# Tuning a nanobody against a VapC ribonuclease

The surface this nanobody covers is a helical patch on a bacterial PIN domain ribonuclease of the VapC toxin family. Aromatic and leucine side chains make up its oily part, with polar and charged residues, many of them acidic, alongside.

Target sequence: MTENTFVDTNIFVYFRDSADESKQTIASECLSKLWENKTGYISTQVLNEYFVTVTKKIRIPLSTSDAWSDIEELEKWNPVNMNFDLLKTAYQAISTYSLSWWDALIIAAANVCGCKSILSEDFSTEKDYFGIKVINPFVS

Starting nanobody: QVQLQESGGGLVQPGGSLRLSCAASGTLGMFATLGWYRQAPGKERELVASIFGYVLTKYAESVEGRFTISRDNVKNTLYLQMNSLKPEDTAMYYCRDFNEDSWGQGTQVTVSS

Modelled complex:
């Protein structure tokens, strides 16, 4: 992927969790390209959700030290900090679109980063949020 | 800084097998490309195999089907399983962490009858 792309938590979870090898491979391909092209974006919300999910929710949980090591690596992606301006943007998004608060925060972060797309499996089915497209890499 | 140490090289007959190991002093990254290079006398280093995460592997054409790159996160170690070795595989083998831009010291593999 050569355009600026915001990456939702579930992509990182599929990358780390071997429970679905097909989705793990697809997530790995996406992340490898975004890393190589320096076009991947995340937020501190994504990091928080990732930590909880991989230590508590997946079938074979990571240790907290392994999950923290992953967080330290992902810091190199320069995660967008959740601040009050992002909360304002998220509020505008739920006033304009039918979004959960958590999805609105993802839209806000992607918008601040200038991302053209969001990579996610289970994001809302609306198609365009401030000109940002949602792409599910697991469907053909 | 992650320091890398290769081992497992040696002398082997054509058709034989070796497994190289690369131990890291720190954590090998999951969101990083790790790889094996080799350098024969008088030649440039060439990429032999690379891995991103657990599953995304790439191989040089000259070794595809014979070599397998893998990693063990518990042991914090990168491996290269080399099967069906040929005299042209004779080289010093190096591991590399592309994110840290760091190299090991190398381990010699010699394939001769």
């Amino acid at each position: 992927m050569t355009e600026n792309t915001f990456v939702d938590t579930n992509i990182f979870v599929y990358f780390r969790d071997s429970a679905d090898e097909s989705k793990q491979t697809i997530a790995s391909e996406c992340l490898s390209k975004l890393w190589e092209n320096k076009t991947g974006y995340i937020s501190t919300q994504v990091l928080n959700e990732y930590f909880v999910t991989v230590t508590k929710k997946i079938r074979i949980p990571l240790s907290t030290s392994d999950a923290w090591s992953d967080i330290e690596e992902l810091e190199k992606w320069n995660p967008v900090n959740m601040n009050f301006d992002l909360l304002k943007t998220a509020y505008q998004a739920i006033s304009t679109y039918s979004l959960s608060w958590w999805d609105a925060l993802i839209i806000a972060a992607a918008n601040v980063c200038g991302c053209k797309s969001i990579l996610s499996e289970d994001f809302s089915t609306e198609k365009d949020y401030f000109g940002i497209k949602v792409i599910n890499p697991f469907v053909s | 800084q992650v320091q890398l140490q290769e081992s497992g090289g040696g002398l082997v007959q054509p058709g034989g097998s070796l497994r190289l190991s690369c131990a890291a002093s720190g954590t090998l990254g999951m969101f990083a490309t790790l790889g094996w290079y080799r350098q024969a006398p008088g030649k440039e280093r060439e990429l032999v195999a690379s891995i991103f995460g657990y599953v995304l592997t790439k191989y040089a054409e000259s070794v595809e089907g014979r070599f397998t790159i893998s990693r063990d996160n518990v042991k914090n170690t990168l491996y290269l399983q080399m099967n069906s070795l040929k005299p042209e595989d004779t080289a010093m083998y190096y591991c590399r962490d592309f994110n840290e831009d760091s190299w090991g010291q190398g381990t010699q593999v010699t394939v001769s009858s």

Residues are numbered sequentially along each chain, not by an antibody scheme. Every structure and binding effect described here is computed, not measured.

At the start, the binder's CDR1 places M30 against target R16, and F31 among target F12, F15, D70, E73 and L74. In CDR2, F52 rests on target F15, L31 and S32, while V55 and L56 cover Q24, T25, S28 and E29. From CDR3, N99 hydrogen-bonds to target W35 and E100 pairs with target K76. Each mutant carries one swap in the binder and is compared with the incumbent, the best design so far.

Mutant 1. G53->L is strongly disfavored by the calculation. This CDR2 glycine only grazes target F15, and with leucine in its place no reliable binding pose emerges. The loop may lack room for a side chain here, or may need a backbone shape that glycine allows.

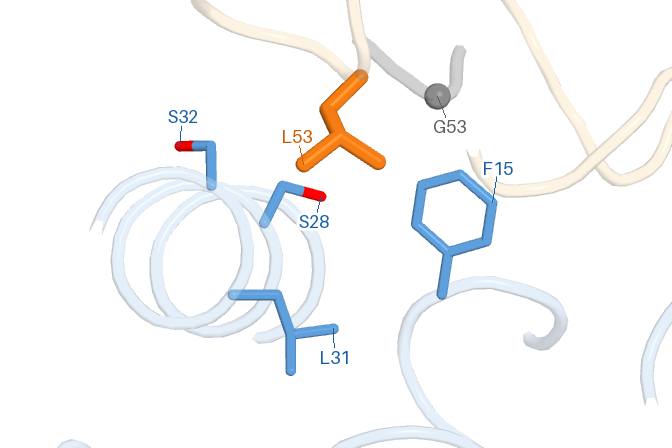
Binder G53->L near target F15, S28, L31 and S32, with the old side chain gray, the new one orange and target residues blue. Throughout, dashed lines are the polar contacts of just the one model drawn; only those that persist from model to model count as bonds in the text.

Mutant 2. F52->Y makes predicted affinity fall sharply. The phenylalanine lies against target F15, L31 and S32, whereas the tyrosine version cannot be placed with confidence. The only addition is a hydroxyl, which suggests a snug, oily site with little use for a polar tip.

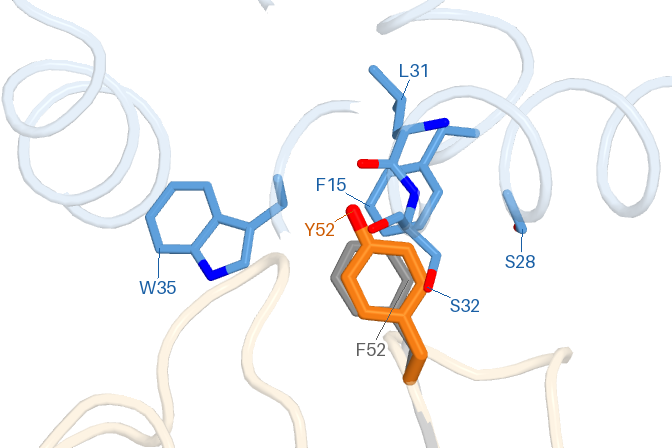
Binder F52->Y, laid onto the incumbent's pose, with target F15, S28, L31, S32 and W35.

Mutant 3. T27->R is predicted to boost binding. In CDR1, threonine hardly reaches target S69, but arginine lies along S69 and D70 and forms salt bridges with D70 and E73. That pairing with acids probably outweighs the nearby positive charge of target R16. Elsewhere, binder M30 gains target F15, and binder F31 and A32 engage target W35 as N99 loses its packing there. This mutant becomes the incumbent.

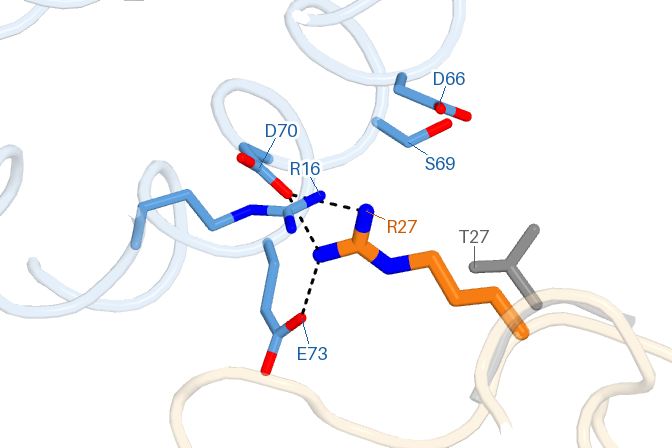
Binder T27->R with target R16, D66, S69, D70 and E73.

Mutant 4. T33->D has a large negative predicted effect. The CDR1 threonine sits against target W35, and the aspartate version yields no dependable pose. A negative charge is plausibly unwelcome beside that ring and the adjacent target E36.

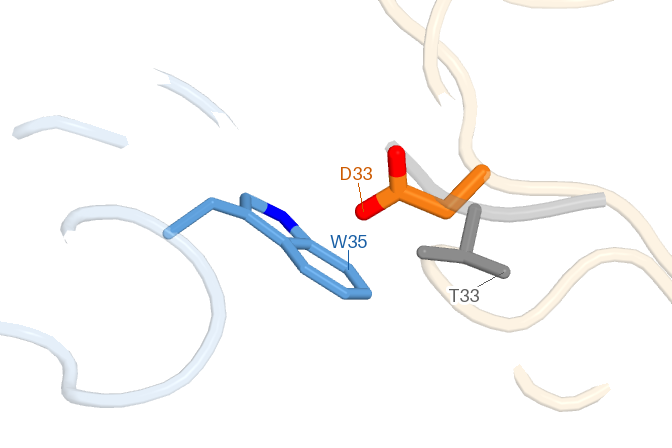
Binder T33->D, laid onto the incumbent's pose, beside target W35.

Mutant 5. G53->V is predicted to diminish binding greatly. As with leucine, glycine's faint contact with target F15 gives way to an uncertain pose. Even a shorter branched side chain seems too much for this part of CDR2.

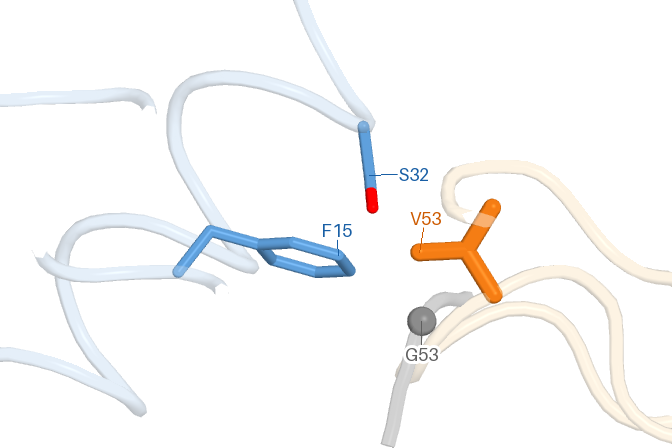
Binder G53->V near target F15 and S32.

Mutant 6. F52->Y, this time alongside R27, is disfavored by the calculation. A pose does form, in which tyrosine keeps target F15 and S32 but loses L31 and W35. CDR1 also shifts, picking up some contacts while giving up others, including the salt bridge from binder R27 to target E73. The hydroxyl may keep the ring from seating fully.

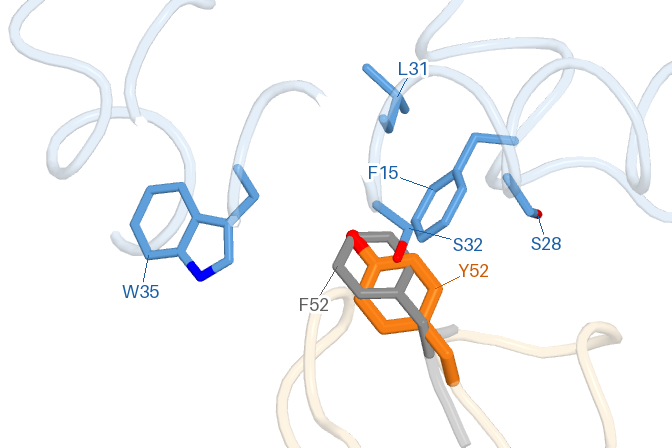
Binder F52->Y with target F15, S28, L31, S32 and W35.

Mutant 7. M30->Y has a negative predicted effect. Tyrosine retains methionine's contact with target F15 and its backbone hydrogen bond to E73, and adds R16. Binder N99 regains target W35, but F31 and A32 lose contacts with it, and R27 stops packing against target D70. The bulky ring may be nudging the rest of CDR1 out of place.

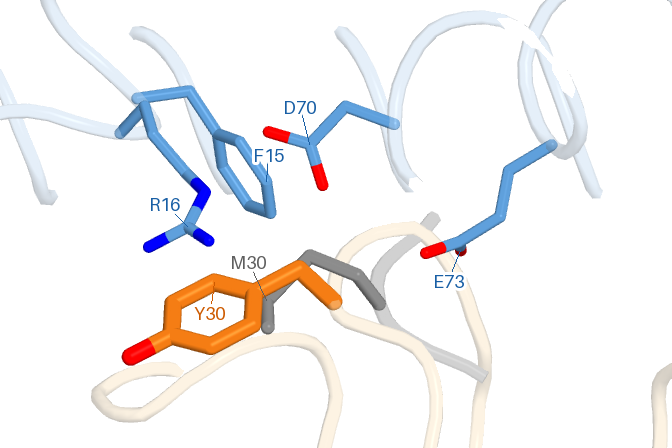
Binder M30->Y with target F15, R16, D70 and E73.

Mutant 8. F98->Y leaves predicted affinity about where it was. Either ring in this CDR3 position leans on target W35, so a hydroxyl appears harmless here, unlike at position 52. The incumbent keeps F98.

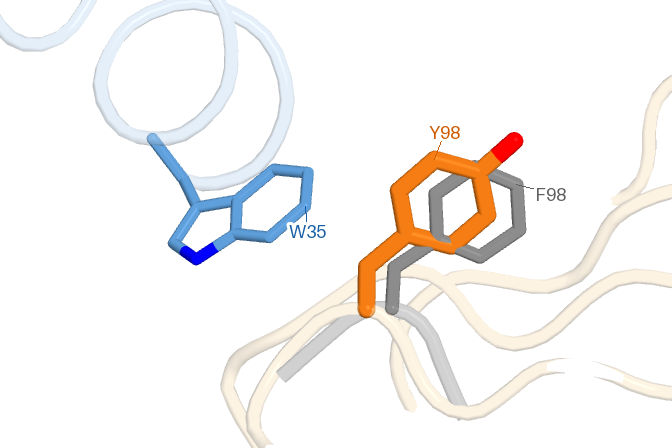
Binder F98->Y beside target W35.

Mutant 9. T33->R makes predicted affinity rise. The position trades contact with target W35 for a salt bridge to E36. Binder F31 now packs against W35, and M30 gains target D70 and E73, while R27 and F31 lose their packing with D70. R27 also moves clear of target R16. The new charge pair may help, though so may the resettled loop. R33 joins R27 in the incumbent.

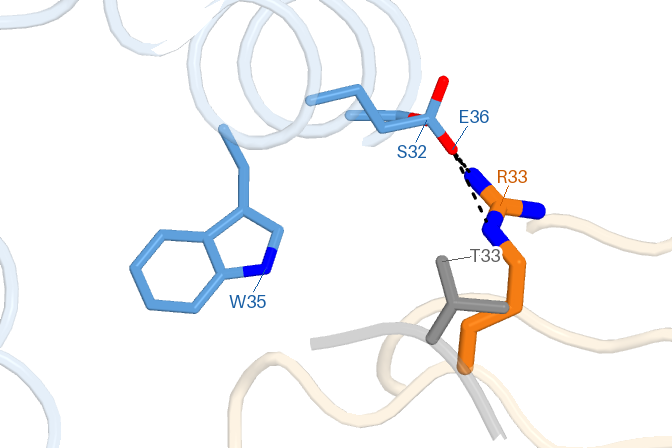
Binder T33->R with target S32, W35 and E36.

Mutant 10. R33->L is heavily disfavored by the calculation. Leucine still touches target E36, but puts a greasy group against the acid in place of a salt bridge. Binder M30 also loses its packing with target F15, D70 and E73 and turns toward R16. Both the chemical mismatch and the disturbed loop could contribute.

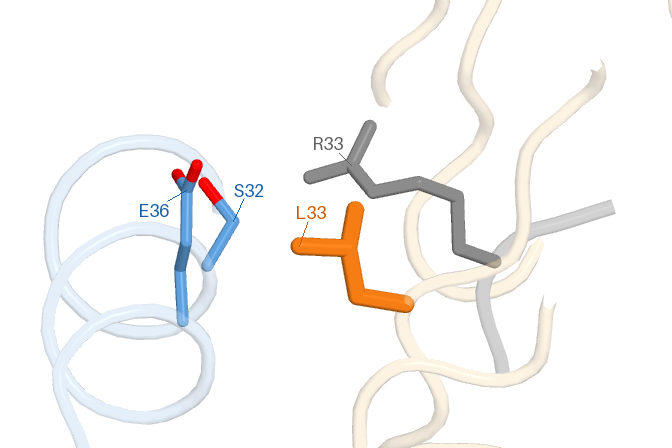
Binder R33->L with target S32 and E36.

Mutant 11. M30->V has an essentially neutral predicted effect. Valine keeps target F15 and the backbone hydrogen bond to E73, but gives up packing with Y50, D70 and E73. Binder F31 shifts from target W35 and W77 toward D70 and E73. Methionine's longer reach thus seems dispensable, although M30 stays.

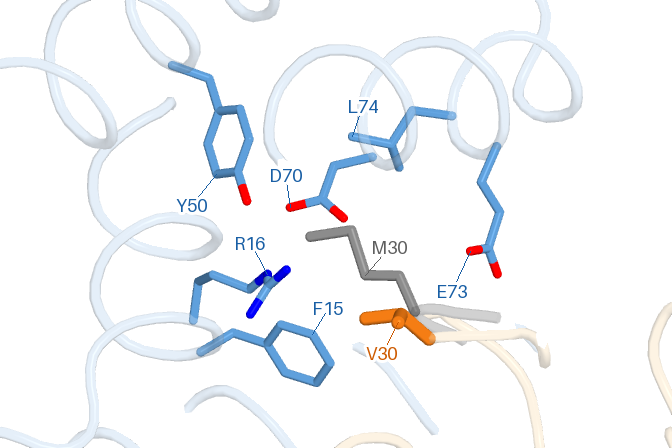
Binder M30->V with target F15, R16, Y50, D70, E73 and L74.

Mutant 12. N99->H is neither favored nor disfavored by the calculation. In this incumbent the CDR3 asparagine only brushes target W35, and histidine finds no lasting partner. There is apparently little to lose, and N99 is retained.

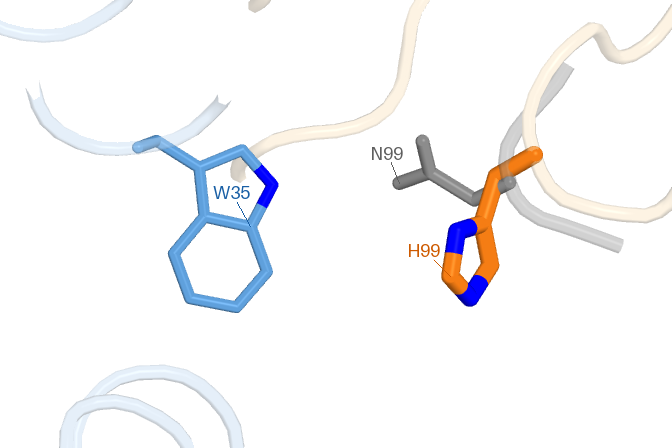
Binder N99->H near target W35.

Mutant 13. F52->I sends predicted affinity down steeply. Phenylalanine spans target F15, L31, S32 and W35, while isoleucine leaves the pose unresolved. Being hydrophobic is seemingly not enough, as a short, branched chain is a poor stand-in for a flat ring.

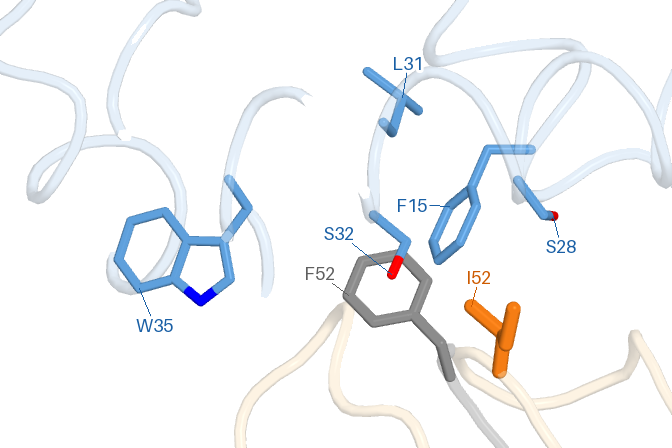
Binder F52->I with target F15, S28, L31, S32 and W35.

Mutant 14. F52->M is predicted to diminish binding. Methionine holds on to target S32 alone, and binder F31 loses target F12 while gaining a backbone hydrogen bond to E73. Taken with tyrosine and isoleucine, this points to a site that suits both the shape and the nonpolar character of phenylalanine.

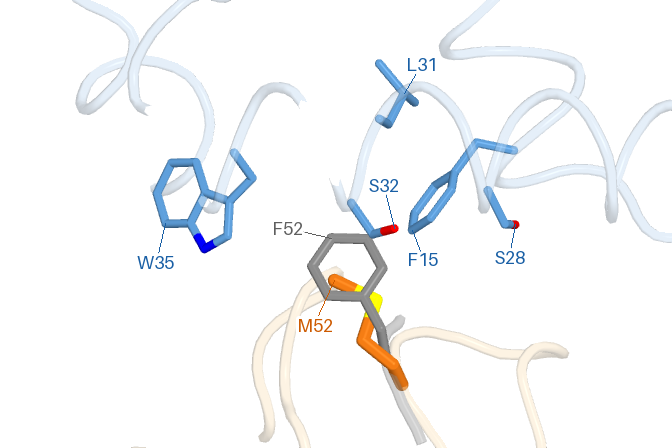
Binder F52->M with target F15, S28, L31, S32 and W35.

Mutant 15. N99->V makes little difference to predicted binding. Like histidine, valine drops the marginal contact with target W35 and forms no steady replacement. Binder R27 drifts nearer target R16 without an evident net cost. The incumbent stands.

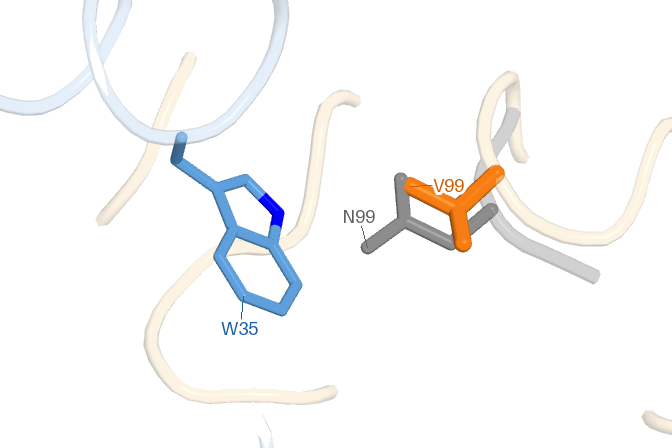
Binder N99->V near target W35.

Mutant 16. Y54->F keeps predicted affinity roughly level. The CDR2 ring still lies against target F15 and R16, but the hydrogen bond to R16 disappears. That bond seems to add little, perhaps because water can satisfy the same groups. Y54 remains.

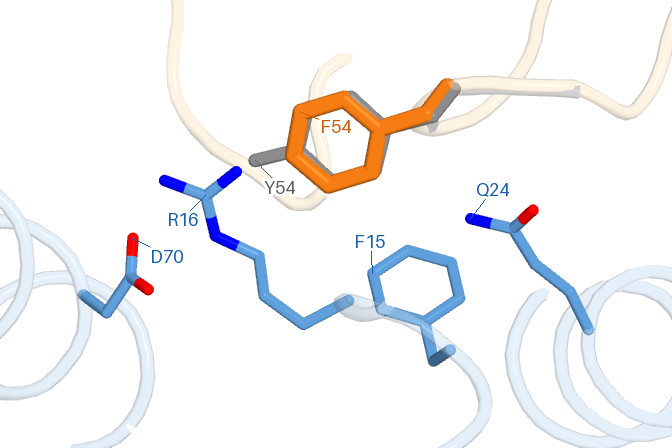
Binder Y54->F with target F15, R16, Q24 and D70.

Mutant 17. R33->S has a positive predicted effect. Serine abandons the salt bridge to target E36 and makes no steady target contact, so its own contacts do not explain the gain. Binder N99, however, now packs against target W35 and hydrogen-bonds to it. A small polar residue may let CDR3 settle closer without clashing with the acid. This mutant takes over as the incumbent.

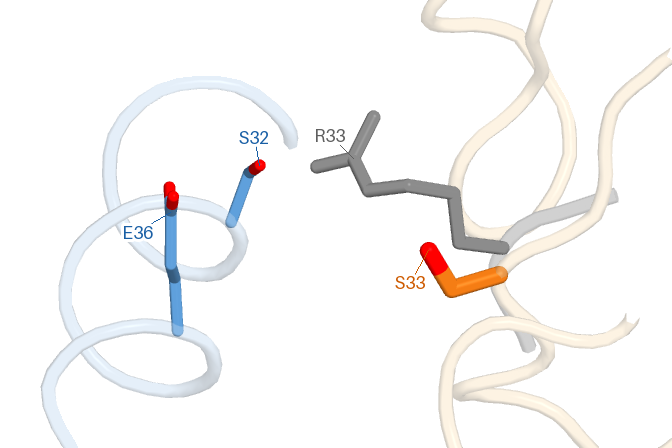
Binder R33->S with target S32 and E36.

The best design overall is mutant 17, which differs from the start by T27->R and T33->S. Its predicted binding is far stronger than the starting nanobody's, and its interface is modelled with confidence. In this model, binder R27 rests on target S69 and forms its salt bridge with D66.

Final nanobody: QVQLQESGGGLVQPGGSLRLSCAASGRLGMFASLGWYRQAPGKERELVASIFGYVLTKYAESVEGRFTISRDNVKNTLYLQMNSLKPEDTAMYYCRDFNEDSWGQGTQVTVSS

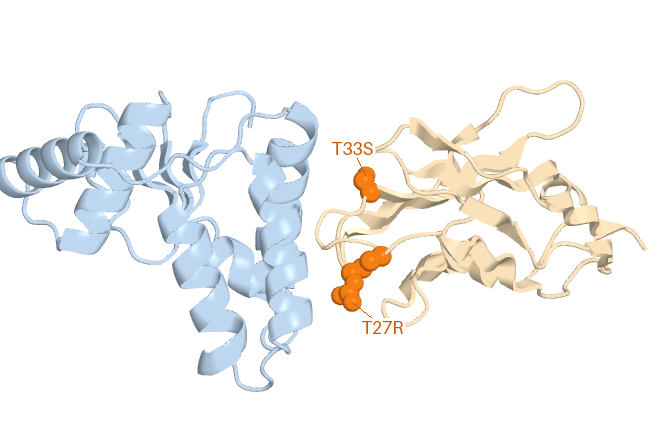
The whole final complex, with the target pale blue, the binder pale orange and the side chains that differ from the start shown as orange spheres.

## What this target wants

The predictions favor an aromatic core over target F15 and W35. Binder F52 fits between them and against L31 and S32, and tyrosine, isoleucine and methionine all lower predicted affinity there. Binder F31, never swapped, contacts target F12, F15, W35, E73, L74 and W77. Next to this core, the calculation favors glycine at binder position 53 over leucine or valine. Binder V55 and L56, also untested, extend the interface to target Q24, S28 and E29.

Around the edge, the models favor arginine at binder position 27, facing the target's acidic D66, D70 and E73, though its partner varies. At position 33, near target W35 and E36, small polar serine does best and arginine beats threonine, while aspartate and leucine are the ones to avoid.

Other binder positions are more forgiving in the predictions. Position 30 accepts methionine or valine but disfavors bulky tyrosine, and positions 54 and 98 take either phenylalanine or tyrosine. Position 99 tolerates histidine and valine, but those swaps were tried only alongside R33, so the predictions support keeping asparagine with S33, where it engages target W35.